Client: The target is a DinB superfamily protein from the Terrabacteria group, and the binder is a nanobody, with both chains numbered sequentially.
Target sequence: MTKTMTVREAEARLRGWIRELPPLLADRSEEALKVRPEPGRWSQLEILGHLCDSALHNLMRFVRIRIEPQPLPLTPYAQDDWVSGQRYQAASYDHVLSLWLALNTRIADVWAGLPEGGGEWTFLRPDGTTITLELWAEDYVLHLEHHLRAMNID
Starting nanobody: QVQLVESGGGLVQAGGSLRLSCAASGRTFRNYIMGWFRQAPGKEREIVGAIVGIPLSTYYADSVRGRVTISRDYAQNTVYLQMNSLKPEDTAVYYCAASNDLNTSLSAALANADYWGQGTQVTVSS

Predicted starting complex, target first:
């Protein structure tokens, strides 16, 4: 049994990153952000783009769970195809950062607006098991932070 | 101390179905990319598919797309590969793999996986 992050704690951490990520990236050149370290590995810009895709798919999940019958089915998406299909490697850094900020601001606001007990609402995983909104929000933040650490952002 | 153990392989007629299991032990794999490779005689090992729990994503190779499904049971620490409409060209040794390298595509991450199983034989007769 692992102690879970509350939705309020997840919101606070997400808003912290919304505030802090732009200055932490400010001195990185667009050229440096587009370097793929090895064939088949993502550049830092592609990692940021993947975080935009994660935000997009999860924003829809966090909105829909309030509206649709629960447990709300979680549908997997093809993340590799999304990163290439969005063409992040060819995109402007400013554009991708702006997208990341906007999507995550929407997620934070959706979490802030949850009614009492909303953290106990459930998603249905493809294997037929359920997970609470609170745990899924924790996983969302931890996934974001894992990628930021890989970009050398603490 | 970490182990990935495949099971469920065997002989099956073309058009049939088979479900492979990969039981993981020795650590939690909650945040790992997990998936399957296969290697047919005289061919290079190729990815079959992969799954990661967050942001909840899958990958399937074109050669199997539409015929296979990867799923996980987090309570049992097990990954499954359901294979349907099997063809003789699906004959191979199937390997389970796990990687915590989330900074790349699912296919690239599994190509350099930290953990590999010993493999299970699948033979599809015509």
């Amino acid at each position: 049994m692992t102690k879970t992050m509350t939705v309020r704690e997840a919101e606070a951490r997400l808003r912290g990153w919304i505030r802090e990520l732009p200055p932490l990236l400010a001195d990185r050149s667009e050229e440096a952000l587009k370097v793929r370290p090895e064939p088949g590995r993502w550049s830092q810009l592609e990692i940021l783009g993947h975080l935009c895709d994660s935000a997009l798919h999860n924003l829809m999940r966090f909105v829909r769970i309030r509206i649709e019958p629960q447990p709300l089915p979680l549908t997997p998406y093809a993340q590799d195809d999304w990163v290439s299909g969005q063409r992040y490697q060819a995109a402007s850094y400013d554009h991708v950062l702006s997208l990341w900020l906007a999507l995550n601001t929407r997620i934070a606001d959706v979490w802030a607006g949850l009614p009492e007990g909303g953290g106990e609402w459930t998603f249905l995983r493809p294997d037929g098991t359920t997970i609470t909104l609170e745990l899924w929000a924790e996983d969302y933040v931890l996934h974001l932070e894992h990628h930021l650490r890989a970009m050398n952002i603490d | 101390q970490v182990q990935l153990v495949e099971s469920g392989g065997g002989l099956v007629q073309a058009g049939g179905s088979l479900r492979l299991s990969c039981a993981a032990s020795g650590r939690t794999f909650r945040n790992y990319i997990m998936g399957w490779f296969r290697q047919a005689p005289g061919k290079e090992r190729e990815i079959v598919g992969a799954i990661v729990g967050i942001p909840l994503s899958t990958y399937y190779a074109d050669s199997v797309r539409g015929r296979v499904t990867i799923s996980r049971d987090y309570a049992q620490n097990t990954v499954y590969l359901q294979m349907n409409s099997l063809k003789p060209e699906d004959t191979a040794v199937y390997y389970c793999a796990a990687s915590n390298d989330l900074n790349t595509s699912l296919s690239a991450a599994l190509a350099n996986a930290d953990y590999w199983g010993q493999g299970t034989q699948v033979t599809v007769s015509s």
All structures and outcomes here are computed, not measured: each effect is inferred by comparing how a structure prediction model scores the interfaces.

Client: The first variant carries three CDR3 substitutions, Leu102→Tyr, Thr104→Ile and Ser107→Tyr. Is the predicted binding tighter, looser or the same?

Consultant: Looser, by prediction, so the starting design remains the incumbent. There, Leu102 packs against the target's His146 and its backbone hydrogen-bonds to His147. Thr104 hydrogen-bonds to the backbone of Gly40 and rests on Arg41, while Ser107 has only marginal contact with Asp80. The model can't place the variant with confidence, so its new contacts can't be read. Two bulky tyrosines may crowd this loop, but nothing here separates the three substitutions.

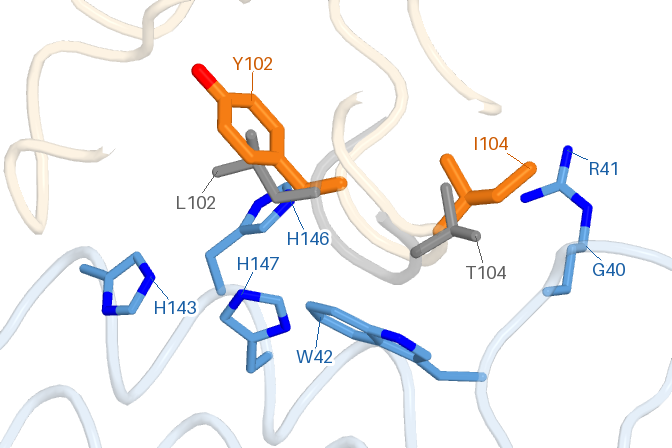
Close-up of Leu102→Tyr and Thr104→Ile, with the old side chains in gray, the new ones in orange and target residues, including Arg41, His146 and His147, in blue. Only one of the repeated predictions is pictured each time, with dashes for its possible hydrogen bonds; the description keeps to bonds found in a majority of the models.

Client: Next is a single CDR3 substitution, Ser105→Glu. Does it improve predicted binding, or is it a liability?

Consultant: Neither; it's predicted to be neutral, and the incumbent stays. Ser105 packs on the target's Asp80. Glu105 keeps that contact, adds Trp42, and pairs backbone to backbone with Gly40. Nearby, Asn103 gains a backbone pairing with Trp42, and Arg30 a salt bridge with Glu138. Thr104 trades its hydrogen bond to the Gly40 backbone for one to Arg41. The likely catch is charge: Glu105 sits close to Asp80, also negative, which may offset the added contact.

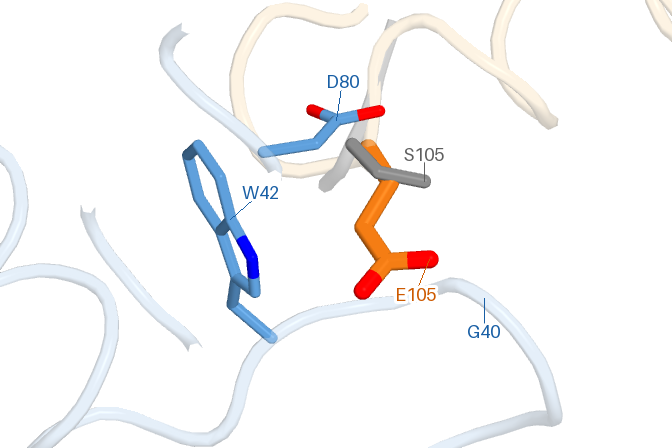
Close-up of Ser105→Glu beside target residues Gly40, Trp42 and Asp80.

Client: How would you rate Leu106→Met, also in CDR3, for predicted affinity: positive, negative or null?

Consultant: Null, most likely, so the incumbent is unchanged. Leu106 packs on the target's Gln79 and Asp80, and its backbone hydrogen-bonds to Asp80. Met106 does all of this too. The one shift is at Ser57, whose side chain now hydrogen-bonds to the side chain of Gln79 instead of its backbone. Leucine and methionine are both nonpolar and similar in size, which probably explains the tie.

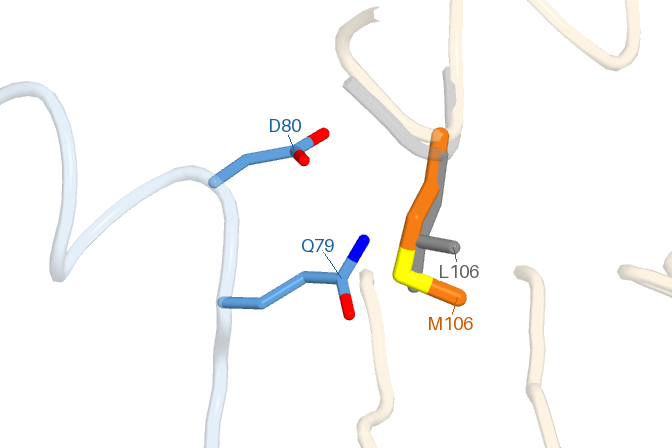
Close-up of Leu106→Met beside target residues Gln79 and Asp80.

Client: The next variant combines Ile54→Leu and Thr58→Tyr in CDR2 with Ser105→Glu in CDR3. What's the predicted binding outcome?

Consultant: An improvement, and this variant becomes the incumbent. Leu54 keeps Ile54's packing on the target's Trp136, Asp139 and His143 but loses Tyr140. Thr58 offers only a backbone pairing with Tyr77; Tyr58 keeps it and also packs on Pro76, Tyr77 and Ala78. Glu105 again reaches Trp42 and Gly40. Some hydrogen bonds disappear, including those from the Leu102 backbone to His147 and from Thr104 to the Gly40 backbone. The large aromatic ring of Tyr58 plausibly helps by covering more of the surface. Ser105→Glu alone is neutral on the starting design, but the other two aren't separated here.

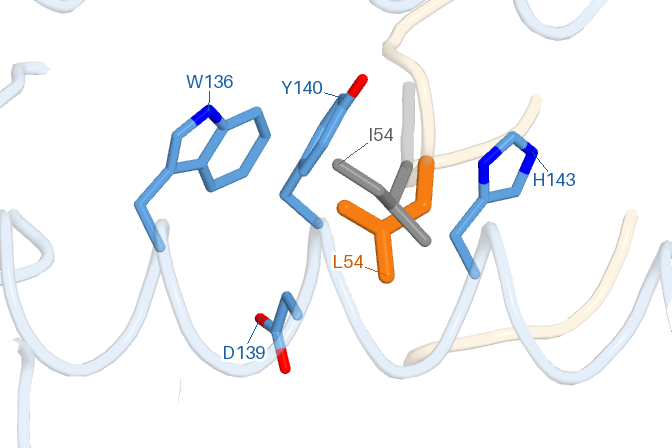
Close-up of Ile54→Leu beside target residues Trp136, Asp139, Tyr140 and His143.

Client: On that new incumbent, take Pro55→Glu and Leu56→Lys in CDR2 together with Leu106→Tyr in CDR3. What's your best estimate: does the variant strengthen, weaken or preserve predicted binding?

Consultant: It weakens it, by this estimate, and by a large margin; the incumbent stands. Pro55 packs among the target's His50, Ser54, Tyr77 and His143, with a backbone hydrogen bond to Arg61. Leu56 packs on Leu74, Pro76 and Pro126 and pairs by backbone with Tyr77. Leu106 packs on Gln79. The variant has no trustworthy predicted placement, so its replacement contacts are unknown. Putting a charged lysine where leucine meets nonpolar residues is a likely problem, though the three substitutions can't be told apart.

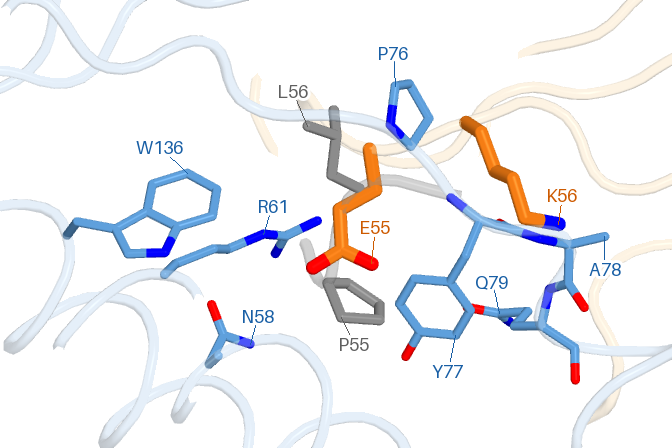
Close-up of Pro55→Glu and Leu56→Lys laid onto the earlier design's pose, beside target residues including Arg61, Pro76, Tyr77 and Trp136.

Client: Consider Asn100→Asp, in CDR3. Tighter, looser or the same predicted binding?

Consultant: The same, by prediction, and the incumbent is kept. Asn100 sits at the edge, with minimal contact to the target's His146. In the variant, the backbone of Asp100 hydrogen-bonds to His146. Because that bond comes from the backbone, the new acidic side chain isn't what makes it. A side chain with so little to touch probably has little influence.

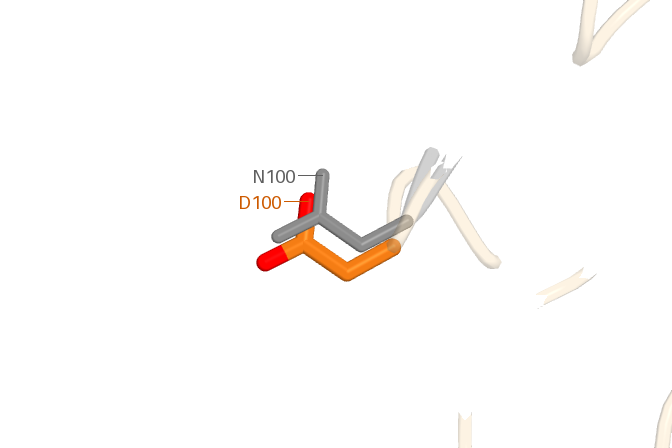
Close-up of Asn100→Asp, with no target residue close enough to be drawn.

Client: And Asn103→Arg, in the same loop: a predicted improvement or a liability?

Consultant: It's a predicted liability, so the incumbent remains. Asn103 is well connected: it pairs by backbone with the target's Trp42, packs on Ile47 and hydrogen-bonds to His147. Arg103 loses all three, packs on Ala150 instead, and lies close to Arg41. Two positive charges side by side likely repel, which fits the result.

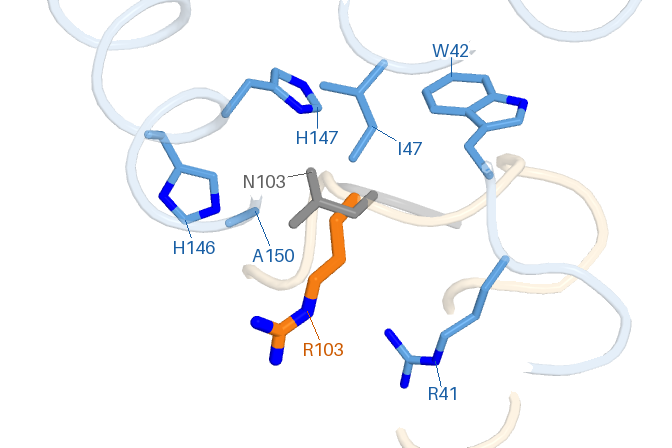
Close-up of Asn103→Arg beside target residues including Arg41, Trp42, Ile47 and His147.

Client: What about Asn103→Asp at that position? Positive, negative or null for predicted affinity?

Consultant: Positive, most likely, and it becomes the incumbent. Asp103 retains the pairing with Trp42, the packing on Ile47 and the hydrogen bond to His147, then adds a salt bridge with the target's Arg41. Asparagine and aspartate are nearly the same size, so the gain probably comes from placing a negative charge beside a positive one.

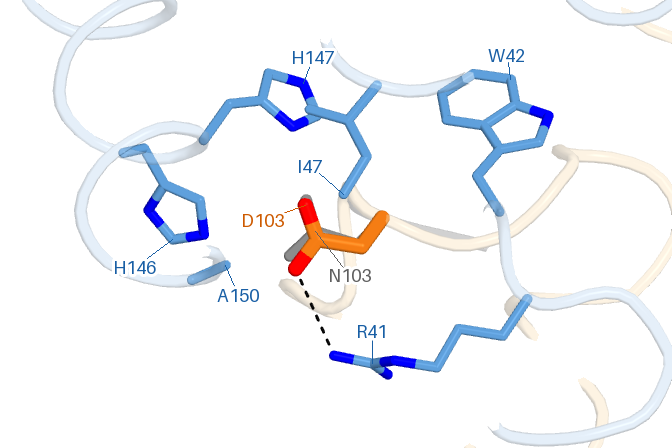
Close-up of Asn103→Asp beside target residues including Arg41, Trp42, Ile47 and His147.

Client: Back in CDR2, what's the predicted binding outcome of Pro55→Phe?

Consultant: A reduction, and a large one; the incumbent holds. Pro55 touches the target's His50, Ser54, Tyr77 and His143, and its backbone hydrogen-bonds to Arg61. Phe55 keeps only His143 from that set, turning toward Asp139 and Tyr140. Its neighbors suffer too: Leu54 loses Trp136, and Ser57 loses its hydrogen bond to the Tyr77 backbone. Phenylalanine is probably too large for the space proline fills.

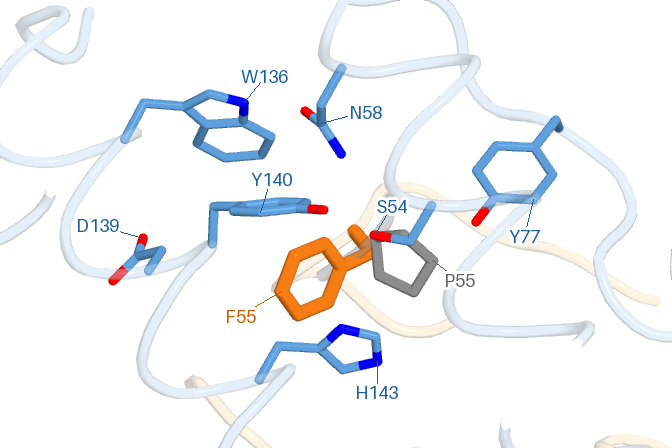
Close-up of Pro55→Phe beside target residues including Ser54, Tyr77, Asp139, Tyr140 and His143.

Client: Two positions along, in your best estimate, does Ser57→Trp strengthen, weaken or preserve predicted binding?

Consultant: It weakens it, by this estimate, and severely, so the incumbent stays. The side chain of Ser57 hydrogen-bonds to the backbone of the target's Tyr77 and to the side chain of Gln79, and also packs on Gln79. With Trp57, the model finds no placement it trusts, leaving no new contacts to compare. A likely reason is size: tryptophan is far bulkier than serine.

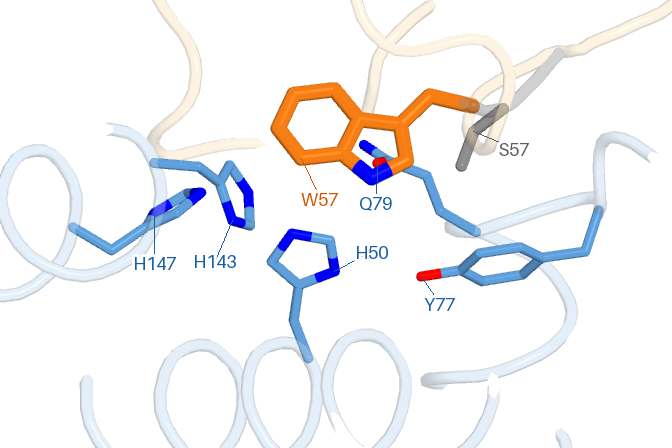
Close-up of Ser57→Trp beside target residues including His50, Tyr77, Gln79 and His143.

Client: Between those two sits Leu56. Is Leu56→Asn tighter, looser or the same by prediction?

Consultant: Much looser, by prediction, and the incumbent is retained. Leu56 packs on the target's Leu74, Pro76, Pro126 and Trp136, and pairs by backbone with Tyr77. Asn56 keeps the pairing and Pro76, and its side chain gains a hydrogen bond to the Leu74 backbone, but the rest of the packing goes. A polar side chain is probably a poor match for such nonpolar surroundings, and one hydrogen bond doesn't make up for it.

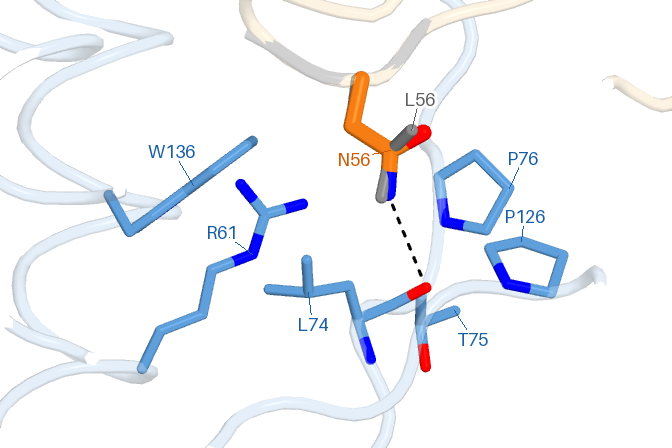
Close-up of Leu56→Asn beside target residues including Leu74, Pro76, Pro126 and Trp136.

Client: Does Gly53→Met, at the start of this CDR2 stretch, improve predicted binding, or is it a liability?

Consultant: It's a serious predicted liability, and the incumbent stays in place. The contacts don't explain why. Gly53 grazes the target's Trp136, and so does Met53. The only other change is small: Ser57 hydrogen-bonds to the backbone of Gln79 instead of its side chain. Methionine is much larger than glycine, but the predicted contacts show no clash to blame.

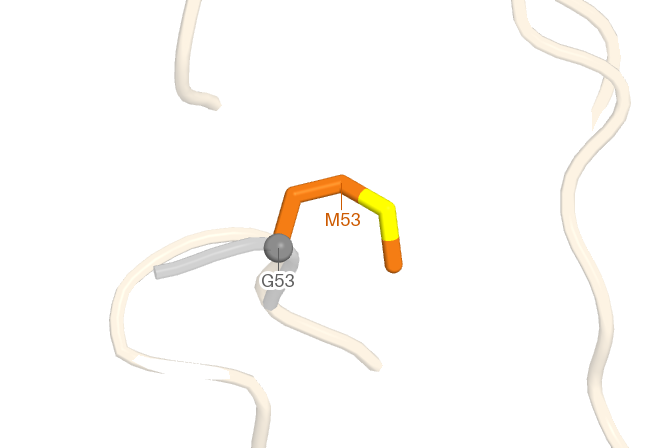
Close-up of Gly53→Met, with no target residue close enough to be drawn.

Client: In CDR3 again, how do you rate Thr104→Val for predicted affinity: positive, negative or null?

Consultant: Positive, most likely, and this variant is the new incumbent. In the previous one, Thr104 packs on the target's Arg41 and makes no hydrogen bond. Val104 packs on both Arg41 and Gly40. There is a cost: the salt bridge between Asp103 and Arg41 is no longer seen. Valine is about threonine's size but nonpolar, so it probably suits a position used only for packing.

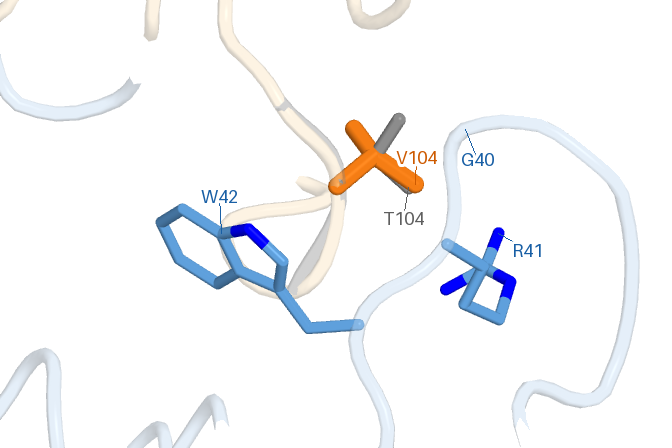
Close-up of Thr104→Val beside target residues Gly40, Arg41 and Trp42.

Client: What's the predicted binding outcome of Leu106→Phe?

Consultant: A reduction, so the incumbent is unchanged. Phe106 makes the same contacts as Leu106, packing on the target's Gln79 with a backbone hydrogen bond to Asp80. The differences lie in CDR2: Leu54 loses Tyr140, Pro55 loses Ser54, and Ser57 swaps the Gln79 side chain for its backbone. The larger aromatic ring may disturb its surroundings, but the evidence is thin.

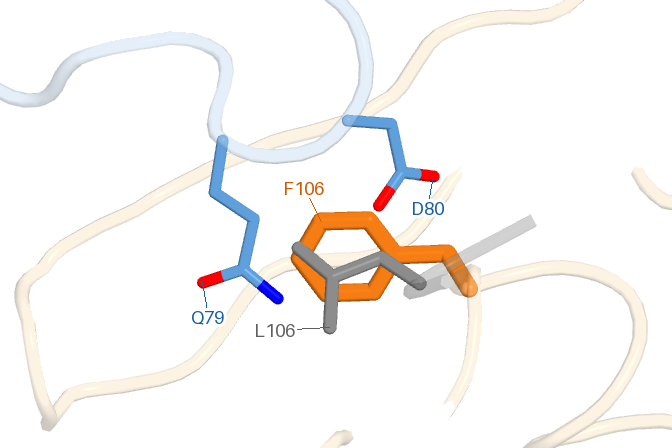
Close-up of Leu106→Phe beside target residues Gln79 and Asp80.

Client: Now a triple CDR3 variant: Asn100→Thr, Asp103→Asn and Val104→Thr. By your best estimate, is predicted binding strengthened, weakened or preserved?

Consultant: Weakened, by this estimate, and heavily; the incumbent stays. Thr100 keeps the backbone hydrogen bond to the target's His146. Asn103 keeps Trp42, Ile47 and His147, while Thr104 loses Gly40 and holds only Arg41. Arg30 even gains packing on Asp139. These modest shifts don't account for so large a drop. Removing a negative charge near Arg41 may contribute, but the three substitutions can't be separated.

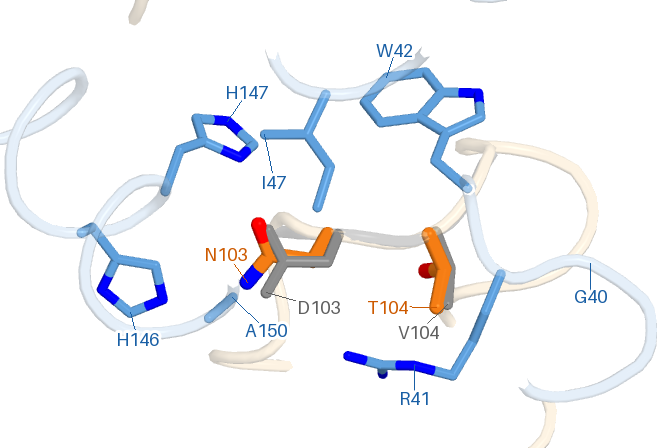
Close-up of Asp103→Asn and Val104→Thr beside target residues including Gly40, Arg41, Trp42 and His147.

Client: Take Leu54→Ile, which restores the original CDR2 residue. Tighter, looser or the same?

Consultant: The same, by prediction, and the incumbent is kept. Both side chains pack on the target's Trp136, Asp139, Tyr140 and His143. They are nonpolar and equal in size, so the tie is unsurprising. It also suggests that Tyr58 supplies most of the gain in the variant that introduced it with Leu54 and Glu105.

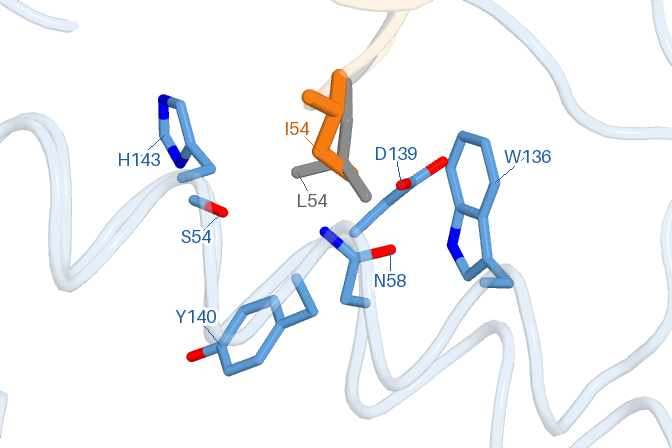
Close-up of Leu54→Ile beside target residues including Trp136, Asp139, Tyr140 and His143.

Client: Last, Pro55→Arg. A predicted improvement, or a liability?

Consultant: A predicted liability, and a large one. Arg55 hydrogen-bonds to the target's His50, Gln79 and His143, but it packs only on His143 and gives up the backbone hydrogen bond to Arg61. Leu54 also loses Trp136, Asp139 and Tyr140. The long, charged side chain probably displaces its neighbor, and the new hydrogen bonds don't compensate.

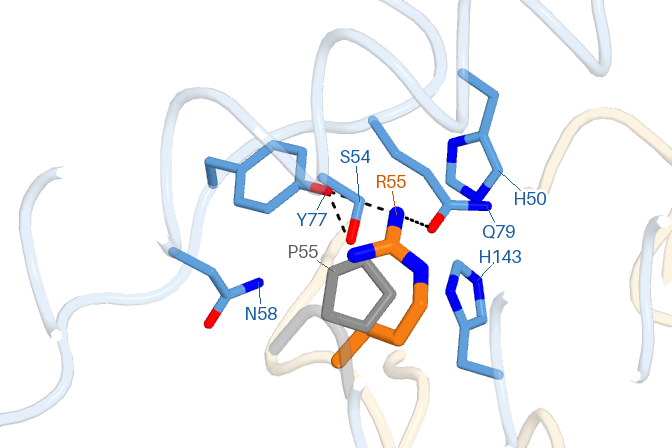
Close-up of Pro55→Arg beside target residues including His50, Ser54, Tyr77, Gln79 and His143.

Client: Which design is the overall best, then?

Consultant: The incumbent carrying Ile54→Leu, Thr58→Tyr, Asn103→Asp, Thr104→Val and Ser105→Glu. It is predicted to bind far better than the starting design, and its interface is modelled with confidence.
Final nanobody: QVQLVESGGGLVQAGGSLRLSCAASGRTFRNYIMGWFRQAPGKEREIVGAIVGLPLSYYYADSVRGRVTISRDYAQNTVYLQMNSLKPEDTAVYYCAASNDLDVELSAALANADYWGQGTQVTVSS

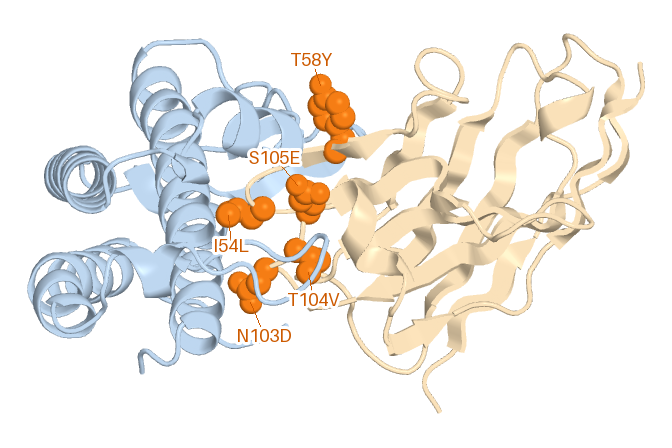
The whole final complex, with the target in pale blue, the binder in pale orange and the side chains that differ from the start as orange spheres.

Client: What does this target want from a binder?

Consultant: In CDR2, the predictions favor a compact, nonpolar ridge. Position 54 takes leucine or isoleucine equally well against Trp136, Asp139, Tyr140 and His143. Position 55 favors proline; phenylalanine and arginine each cost a great deal. Position 56 wants a nonpolar side chain such as leucine among Leu74, Pro76, Pro126 and Trp136, not asparagine. Position 57 favors a small, polar serine near Tyr77 and Gln79, and position 53 favors glycine, for reasons the contacts don't show. An aromatic tyrosine at 58 looks helpful over Pro76, Tyr77 and Ala78, though it is never tested alone.

In CDR3, position 103 favors a negative charge near Arg41 and disfavors a positive one. Position 104 favors valine over threonine; isoleucine appears only in a losing combination, so it stays unresolved. Position 106 accepts leucine or methionine but not phenylalanine. Positions 100 and 105 tolerate the single changes tried, from asparagine to aspartate and from serine to glutamate. Arg30 with Asp139 and Asp101 with Arg41 form predicted salt bridges worth keeping, although neither binder residue is ever varied. Above all, the predictions advise against bulk or charge in the tight 55 to 57 stretch, and against counting new hydrogen bonds as payment for lost packing.